# Editing an antibody Fv against the helicase BlpT

The target is the helicase BlpT from Streptococcus halichoeri, possibly just one domain of it. The site is a mostly helical surface with a short loop, mixing charged and hydrophobic side chains.

Target sequence: MEDKKFLETALQKISNFREAVLNDIPDSMDKRKLLGYIDDAISGLKSSKKINNKTFINLERFYQSSSMLIGLSTLRLEGVCYITWRDYDKFHFDHVKPNLKLYGNVFLM

Starting Fv: VH: EVQLQQSGPELVKPGASVKVSCKASGYTFTFSSMYWVKQNHGESLEWIAYINVLTGYKFYNQKFQGKATVTLDKSSSTAFMHLNSLTSEDSAVYYCARVGVLDDFWGQGTLVTVSA VL: QAVVTQESALTTSPGETVTLTCRSSTGAGAGGRDLNWVQEKPDHLFSGLIGVASFRFPGVPARFSGSLTGDKAVLTITGAQTEDEAIYFCALRGSGRLVFGGGTKLTVL

In silico complex, binder last:
């Protein structure tokens, strides 16, 4: 996938998830934490002009932190939040995970 | 480039209904949030409704419950707002707006004039 | 329900720094909601300026910046220009709602 297309696609899918979280989850500290992880990921992508190892590591951290929070908190991803998260999850599996293996072992740990 | 093109001005009598359209163009209609906004004569803004463009989920401002109905046609990348039982107090400029974390685009506005 | 308050009018001169303020009855930076700034120029021309209190949207001049201080949001125009004469709205966005302030009319003389 071309760098520009990768970055735009990641931004759009994470943004779609952010919109669902913003509008469909009741206000809580866990919602605020999740929005924080999302906003850090968006900020990192916006500051990138091209894909590099830091891009994939930052997206993996976003994915792991968000997955852990969702699994351990009272947040319930339903409806729009679930759909948009699954859409990003598929993108992450198809386009981020493979590149983590290419860029090295140390950052994957 | 992204544009939101709204339907033209409406001049109608009290009791009539209008349907305002908002067509997105420029690239894929894939954004998750769209709002409808009323601008009153004193230039104040009120949100009318929210629609999640991805799923079609809707939330209305309580003030506009029963007055406004929003719908979406994904195939034509067009959102619609229907206003019923119009009175002179519904005379305003109405906007569609796509508001998200990445961008914020507004339609050009649709003037609705309700005159006896 | 949240109430969003802005100055009704401000006057500045070309080259000066001007600040517009926005306060919410529920707090401008309350978790789970975004504070946005929107500019209205003549002929009902609306343009988004700032999202998430401080994120400048693409194409917005660098002289525009947003911040949160305590319970209020601030839009700063550093080196105001005559073309910045407009009405500026702040809005709280979240939970499907978009609650506007009354708008600030900025005059640049």
């Amino acid at each position: 996938m071309e760098d520009k297309k990768f970055l735009e696609t990641a931004l759009q899918k994470i943004s779609n998830f952010r919109e669902a979280v913003l509008n469909d989850i009741p206000d809580s500290m866990d919602k605020r934490k999740l929005l924080g992880y999302i906003d850090d990921a968006i900020s990192g992508l916006k500051s990138s002009k091209k894909i590099n190892n830091k891009t994939f590591i930052n997206l993996e951290r976003f994915y792991q932190s968000s997955s852990m929070l969702i699994g351990l908190s009272t947040l319930r991803l339903e409806g729009v939040c679930y759909i948009t998260w699954r859409d990003y999850d598929k993108f992450h599996f198809d386009h981020v995970k493979p590149n983590l293996k290419l860029y090295g072992n140390v950052f994957l740990m | 480039e992204v544009q939101l093109q709204q339907s033209g001005p409406e001049l109608v009598k009290p009791g009539a209904s209008v349907k305002v359209s908002c067509k997105a163009s420029g690239y894929t209609f894939t954004f998750s949030s769209m709002y409808w906004v009323k601008q009153n004569h004193g230039e104040s803004l009120e949100w009318i409704a929210y629609i999640n463009v991805l799923t079609g989920y809707k939330f209305y401002n309580q003030k506009f419950q029963g007055k406004a109905t929003v719908t979406l046609d994904k195939s034509s990348s067009t959102a619609f707002m229907h206003l019923n039982s119009l009175t002179s107090e519904d005379s305003a400029v109405y906007y569609c707006a796509r508001v998200g974390v990445l961008d914020d685009f507004w339609g050009q506005g649709t003037l609705v004039t309700v005159s006896a | 329900q949240a109430v969003v308050t802005q100055e009704s009018a401000l006057t500045t001169s070309p080259g000066e720094t001007v600040t517009l303020t926005c306060r919410s009855s529920t707090g401008a930076g309350a978790g789970g909601r975004d504070l946005n700034w929107v500019q209205e120029k003549p002929d009902h021309l609306f343009s988004g300026l700032i999202g998430v209190a401080s994120f400048r949207f693409p194409g917005v001049p660098a002289r525009f910046s947003g911040s949160l201080t305590g319970d209020k949001a601030v839009l700063t125009i550093t080196g105001a220009q005559t073309e910045d004469e407009a009405i500026y709205f702040c809005a709280l966005r979240g939970s499907g709602r978009l609650v506007f302030g009354g708008g600030t009319k900025l005059t640049v003389l």

All structures and binding outcomes here are computed, not measured. H: and L: mark the antibody's heavy and light chains, each numbered sequentially, and unprefixed residues belong to the target. Each variant is compared with the parent sequence, the best design up to that point.

## H:T30S + H:G100E + L:G31R

The original residues make only glancing contacts: H:T30 with N16, H:G100 with E19, and L:G31 with D27 and R32. The variant is predicted to weaken binding. The Fv adopts a different pose, with H:E100 pairing with K90 but lying near D94. An acid may be unwelcome beside E19 in the original pose.

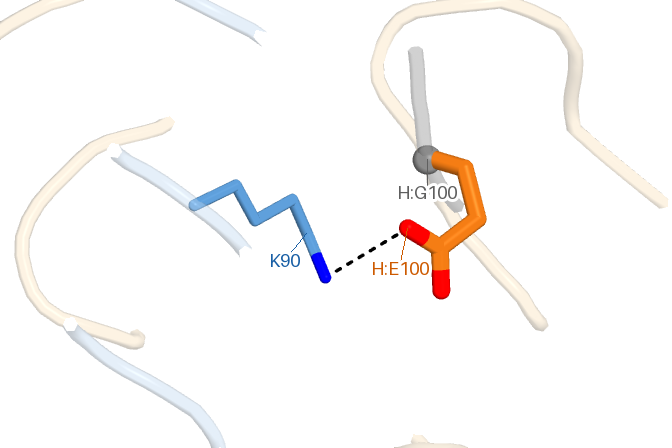
H:G100E with K90, the old binder overlaid on the new pose (old side chain gray, new orange, target blue). Throughout, dashed lines are the polar contacts of just the one model drawn; the text follows the consensus of the predictions, so the two can differ.

## H:V101N + H:L102E + L:G32L

H:V101 rests against S15, R18 and I42, and its backbone hydrogen-bonds to E19. H:L102 contacts L11 and S15, while the L:G32 backbone bonds to K31. This is a far poorer predicted binder, with no reliable pose. Polar replacements in CDR-H3 probably sacrifice its hydrophobic fit.

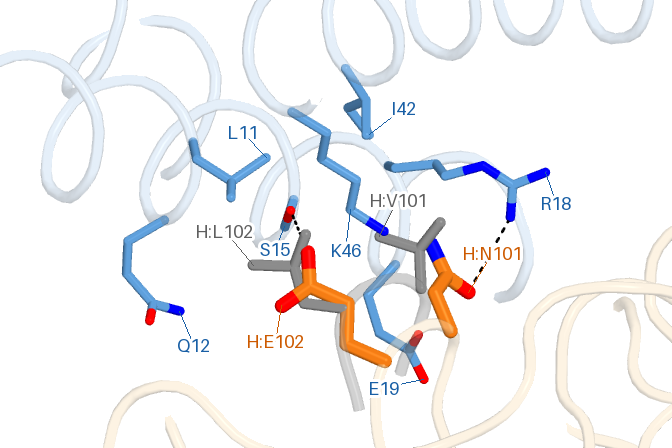
H:V101N and H:L102E with L11, S15, R18, E19 and I42.

## H:N52D + L:G32L

H:N52 grazes V80, and L:G32 has its backbone bond to K31. The predicted effect is strongly negative. No dependable complex emerges, so contacts cannot explain it, though a charge beside hydrophobic V80 could be costly.

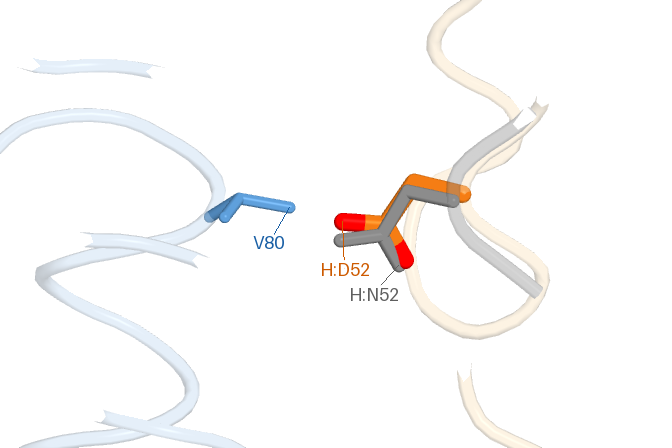
H:N52D near V80, overlaid on the parent's pose.

## H:Y35R + H:Y57D + H:L102Y

H:Y35 brushes N23, H:Y57 brushes V80, and H:L102 sits on L11 and S15. Together the edits are predicted to impair binding severely, and the placement becomes uncertain. The new charges or the bulkier ring at H:102 could be responsible.

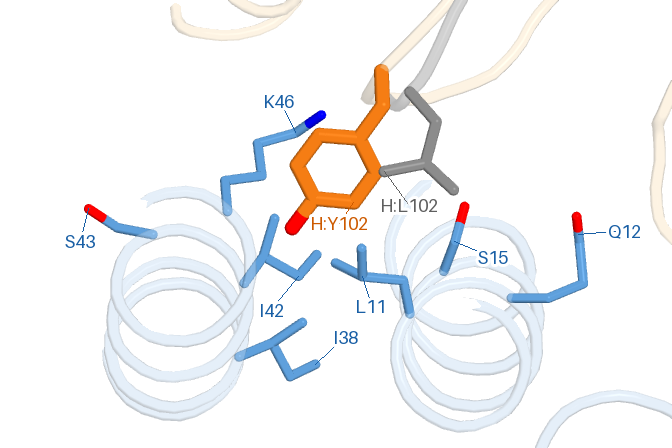
H:L102Y with L11, S15 and I42, overlaid on the parent's pose.

## H:T30S + L:D34Q

H:T30 grazes N16, while L:D34 forms a salt bridge with R18 and contacts L22. The pair is computed to be unfavorable. L:Q34 keeps L22 but offers R18 only a hydrogen bond, and H:S33 loses its bond to E19. The missing charge pair is the likeliest cost.

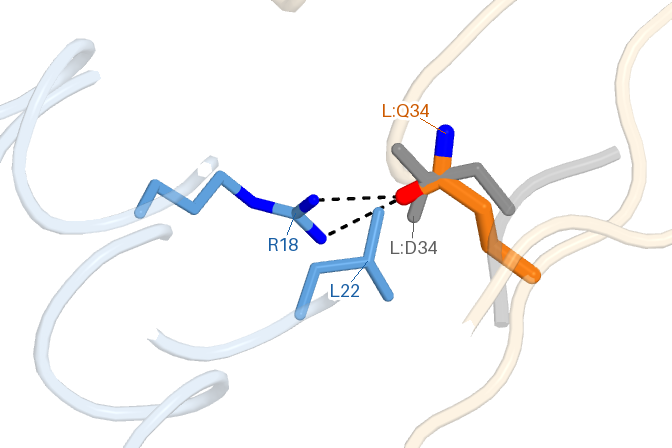
L:D34Q with R18 and L22.

## H:G100T + L:G32L + L:G96R

H:G100 skims E19, and the backbones of L:G32 and L:G96 bond to K31 and N23, respectively. The variant is predicted to strengthen binding and becomes the parent sequence. L:R96 keeps the N23 bond and adds a salt bridge to D24, H:T100 settles against E19, and L:L32 has no stable contact. The pose shifts, pairing L:R33 with D39 while some other contacts disappear. The new salt bridges plausibly outweigh those losses.

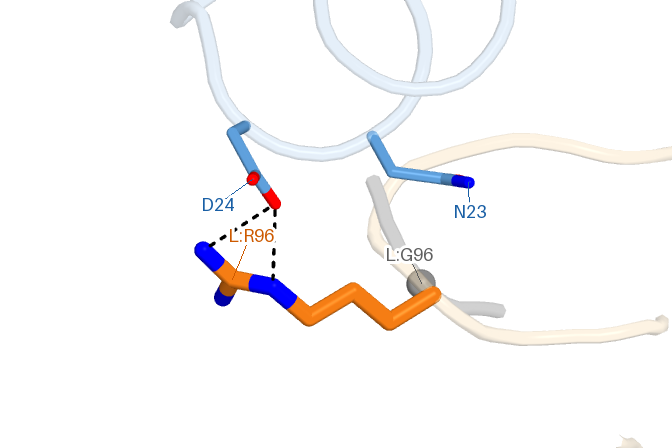
L:G96R with N23 and D24.

## H:G56S + L:A53L + L:S95R

H:G56 and L:A53 have no consistent partners, and L:S95 now only brushes L22 and N23. The predicted effect is neutral, so the parent sequence stays. L:L53 reaches D39, and L:R95 contacts P26 and bonds to the N23 backbone. The contacts do not explain why these additions bring no gain.

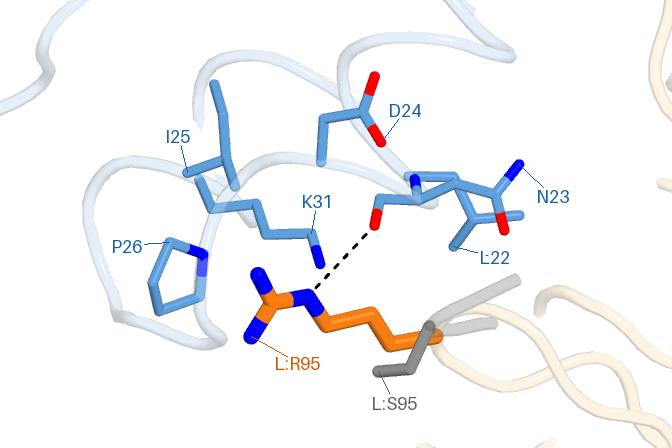
L:S95R with L22, N23 and P26.

## H:F31Y + H:T100N + L:R96G

H:F31 lightly touches N16, I83, T84 and D87, H:T100 lies against E19, and L:R96 engages N23 and D24. The result is a poorer predicted binder. H:Y31 gains a hydrogen bond to K13 and H:N100 still meets E19, but glycine at L:96 gives up the D24 salt bridge, which may matter more.

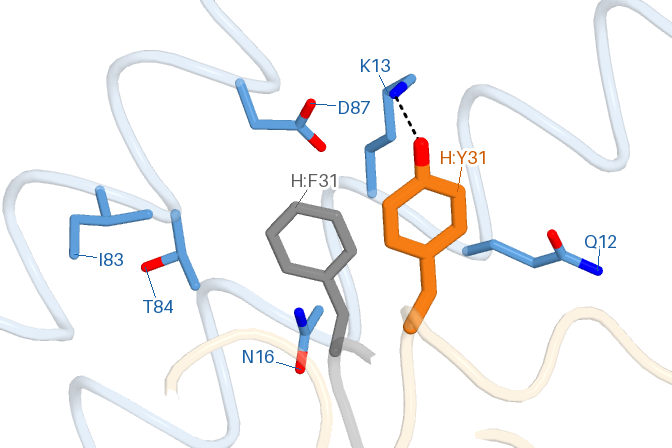
H:F31Y with Q12, K13, N16 and I83.

## H:Y35T + L:D34L + L:R96K

H:Y35 grazes N23, while L:D34 and L:R96 pair with R18 and D24, respectively. The combination is computed to be highly unfavorable, and no trustworthy pose is found. Lysine preserves the positive charge, but leucine cannot pair with R18, making L:D34L a reasonable suspect.

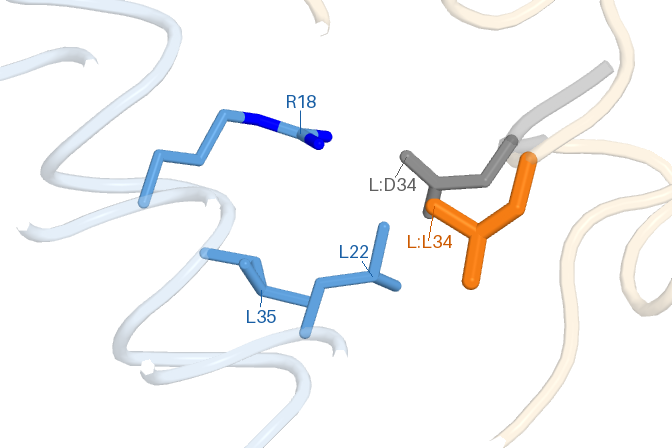
L:D34L with R18, L22 and L35, overlaid on the parent's pose.

## L:V52L + L:R96G

L:V52 leans on R18, and L:R96 holds N23 and D24. These edits are predicted to weaken binding sharply. L:L52 contacts D39 instead, the D24 salt bridge vanishes, and H:V101 leaves I42. Besides the lost charge pair, extra bulk at L:52 may disturb the central packing.

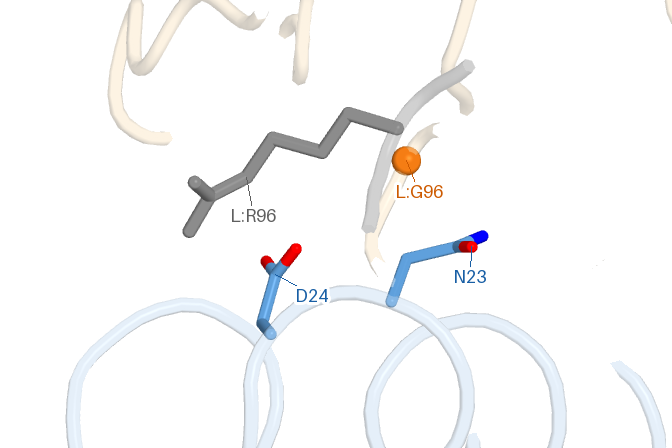
L:R96G with N23 and D24.

## H:T28D + L:S95R

H:T28 has no lasting target contact, and L:S95 skims L22 and N23. This variant is a better predicted binder and is carried forward. L:R95 hydrogen-bonds to the backbones of L22 and N23 and lies against I25, despite nearby K31. H:D28 remains uninvolved. A closer grip on the loop seems the likely benefit, but L:S95R also appeared in the neutral variant, so its companions evidently matter.

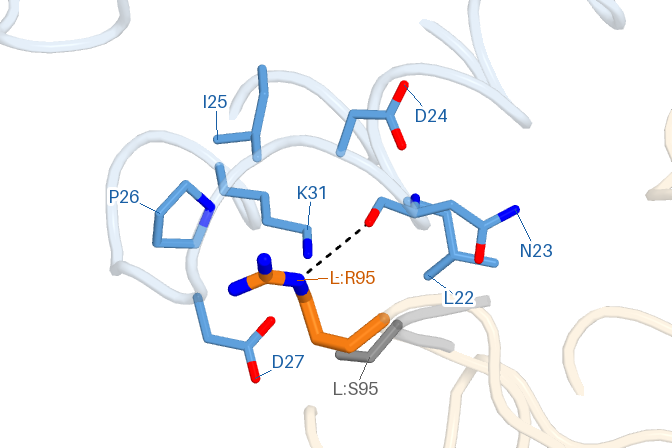
L:S95R with L22, N23, I25 and K31.

## H:N52Y + H:L54V + L:R96T

H:N52 grazes V80, H:L54 rests on I83, and L:R96 engages N23 and D24. The predicted effect is negative. H:Y52 reaches A20, D24 and V80, hydrogen-bonding to D24, and H:V54 keeps I83. However, L:T96 loses touch with the target, and the tyrosine's neutral bond apparently cannot replace the salt bridge.

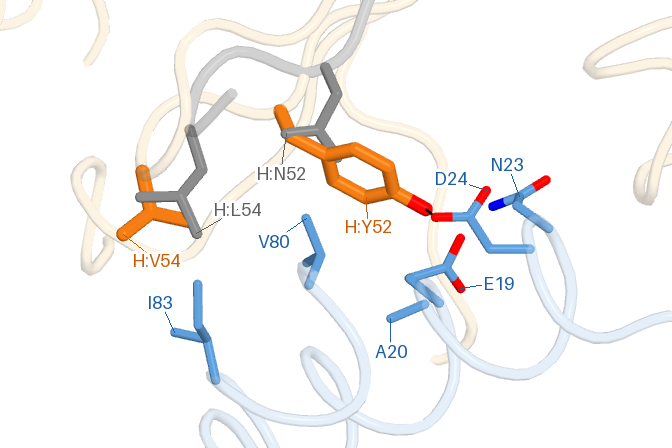
H:N52Y and H:L54V with A20, D24, V80 and I83.

## H:T100L + L:F55Y + L:R93M

H:T100 contacts E19, L:F55 covers I42 and S43, and L:R93 pairs with E19 and touches L22, close to R18. The variant is predicted to impair binding greatly. L:Y55 moves to K46, H:L100 and L:M93 make only faint contacts, and H:V101 loses its backbone bond to E19. The loosened hold on E19 probably explains much of this.

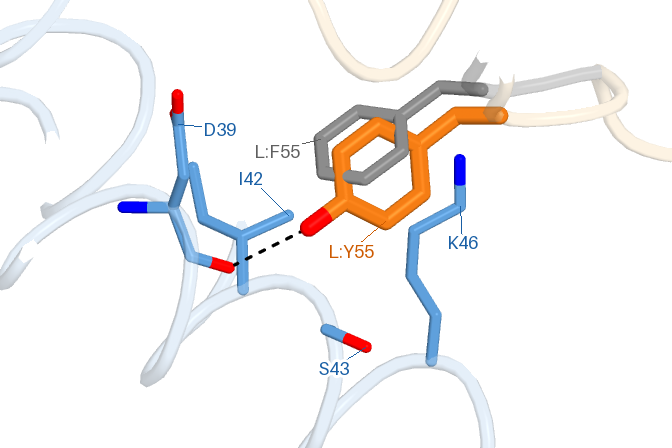
L:F55Y with I42, S43 and K46.

## H:F31Y + L:V52Y

H:F31 now rests on I83, and L:V52 on R18. The predicted effect is heavily negative. H:Y31 shifts to N16, and L:Y52 spans R18 and D39. L:F55 leaves I42 and S43 for K46, and L:R95 loses its N23 bond. Again, a larger residue at L:52 may displace neighboring contacts.

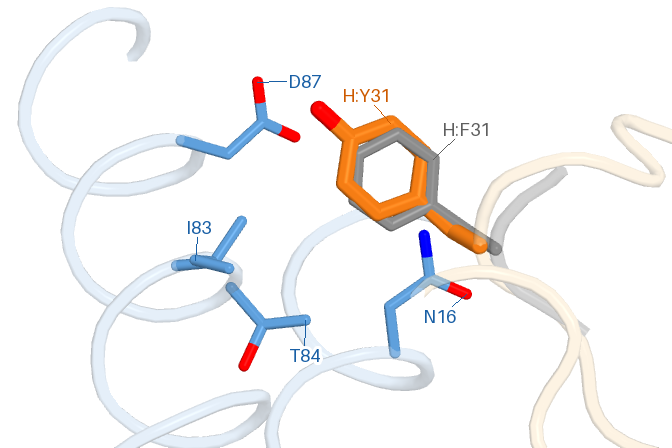
H:F31Y with N16 and I83.

## H:T55N + H:G56S + L:F55E

H:T55 brushes V80, H:G56 has no regular partner, and L:F55 covers I42 and S43. The edits are predicted to improve binding and are kept. L:E55 forms a salt bridge with K46, H:N55 packs against V80, and H:S56 stays uninvolved. Glutamate plausibly suits this spot because it complements the lysine, which an aromatic ring merely touches.

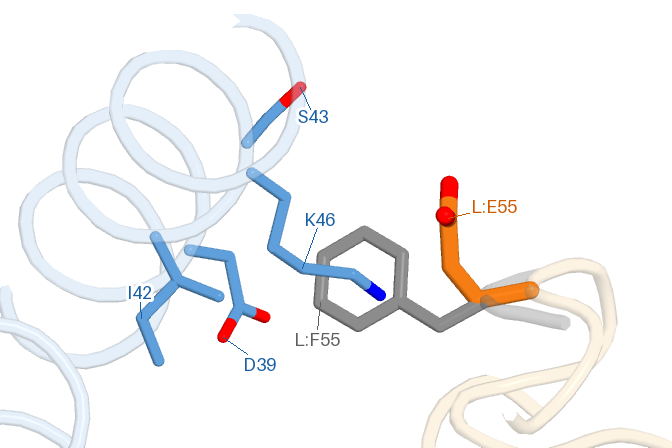
L:F55E with I42, S43 and K46.

## The resulting design

That last variant is the best overall, a far better predicted binder than the start, with a confidently modelled interface. It carries H:T28D + H:T55N + H:G56S + H:G100T + L:G32L + L:F55E + L:S95R + L:G96R.

Final Fv: VH: EVQLQQSGPELVKPGASVKVSCKASGYDFTFSSMYWVKQNHGESLEWIAYINVLNSYKFYNQKFQGKATVTLDKSSSTAFMHLNSLTSEDSAVYYCARVTVLDDFWGQGTLVTVSA VL: QAVVTQESALTTSPGETVTLTCRSSTGAGAGLRDLNWVQEKPDHLFSGLIGVASERFPGVPARFSGSLTGDKAVLTITGAQTEDEAIYFCALRGRRRLVFGGGTKLTVL

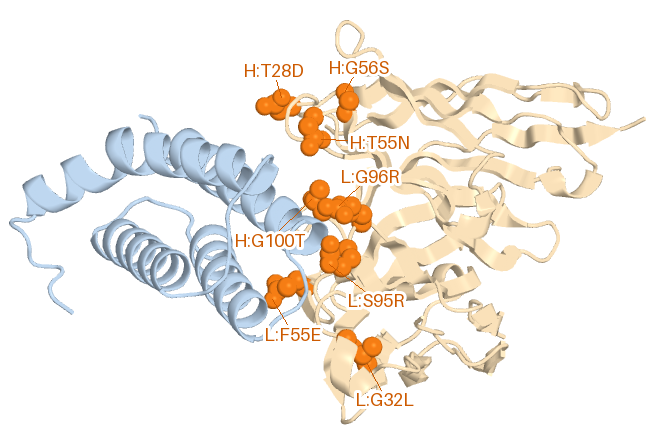
The final complex, with the target pale blue, the binder pale orange and changed side chains as orange spheres.

## What the predictions favor

No edit was tested alone, so individual preferences are inferences. The predictions favor a hydrophobic CDR-H3, with H:V101 and H:L102 against L11, S15 and I42, and a compact H:T100 beside E19. Nearby, H:L54 covers V80 and I83, and H:F31 meets N16 and T84.

The light chain supplies matching charges: acids at L:34 for R18 and L:55 for K46, and arginines at L:33 for D39, L:93 for E19 and L:96 for D24. Arginine at L:95 can grip the L22 to P26 stretch, with a benefit that depends on context.

The changes to avoid, judging by the variants that contained them, are removing the charges at L:34, L:93 or L:96, putting polar residues at H:101 or H:102, enlarging L:V52, and replacing H:F31 or H:Y35.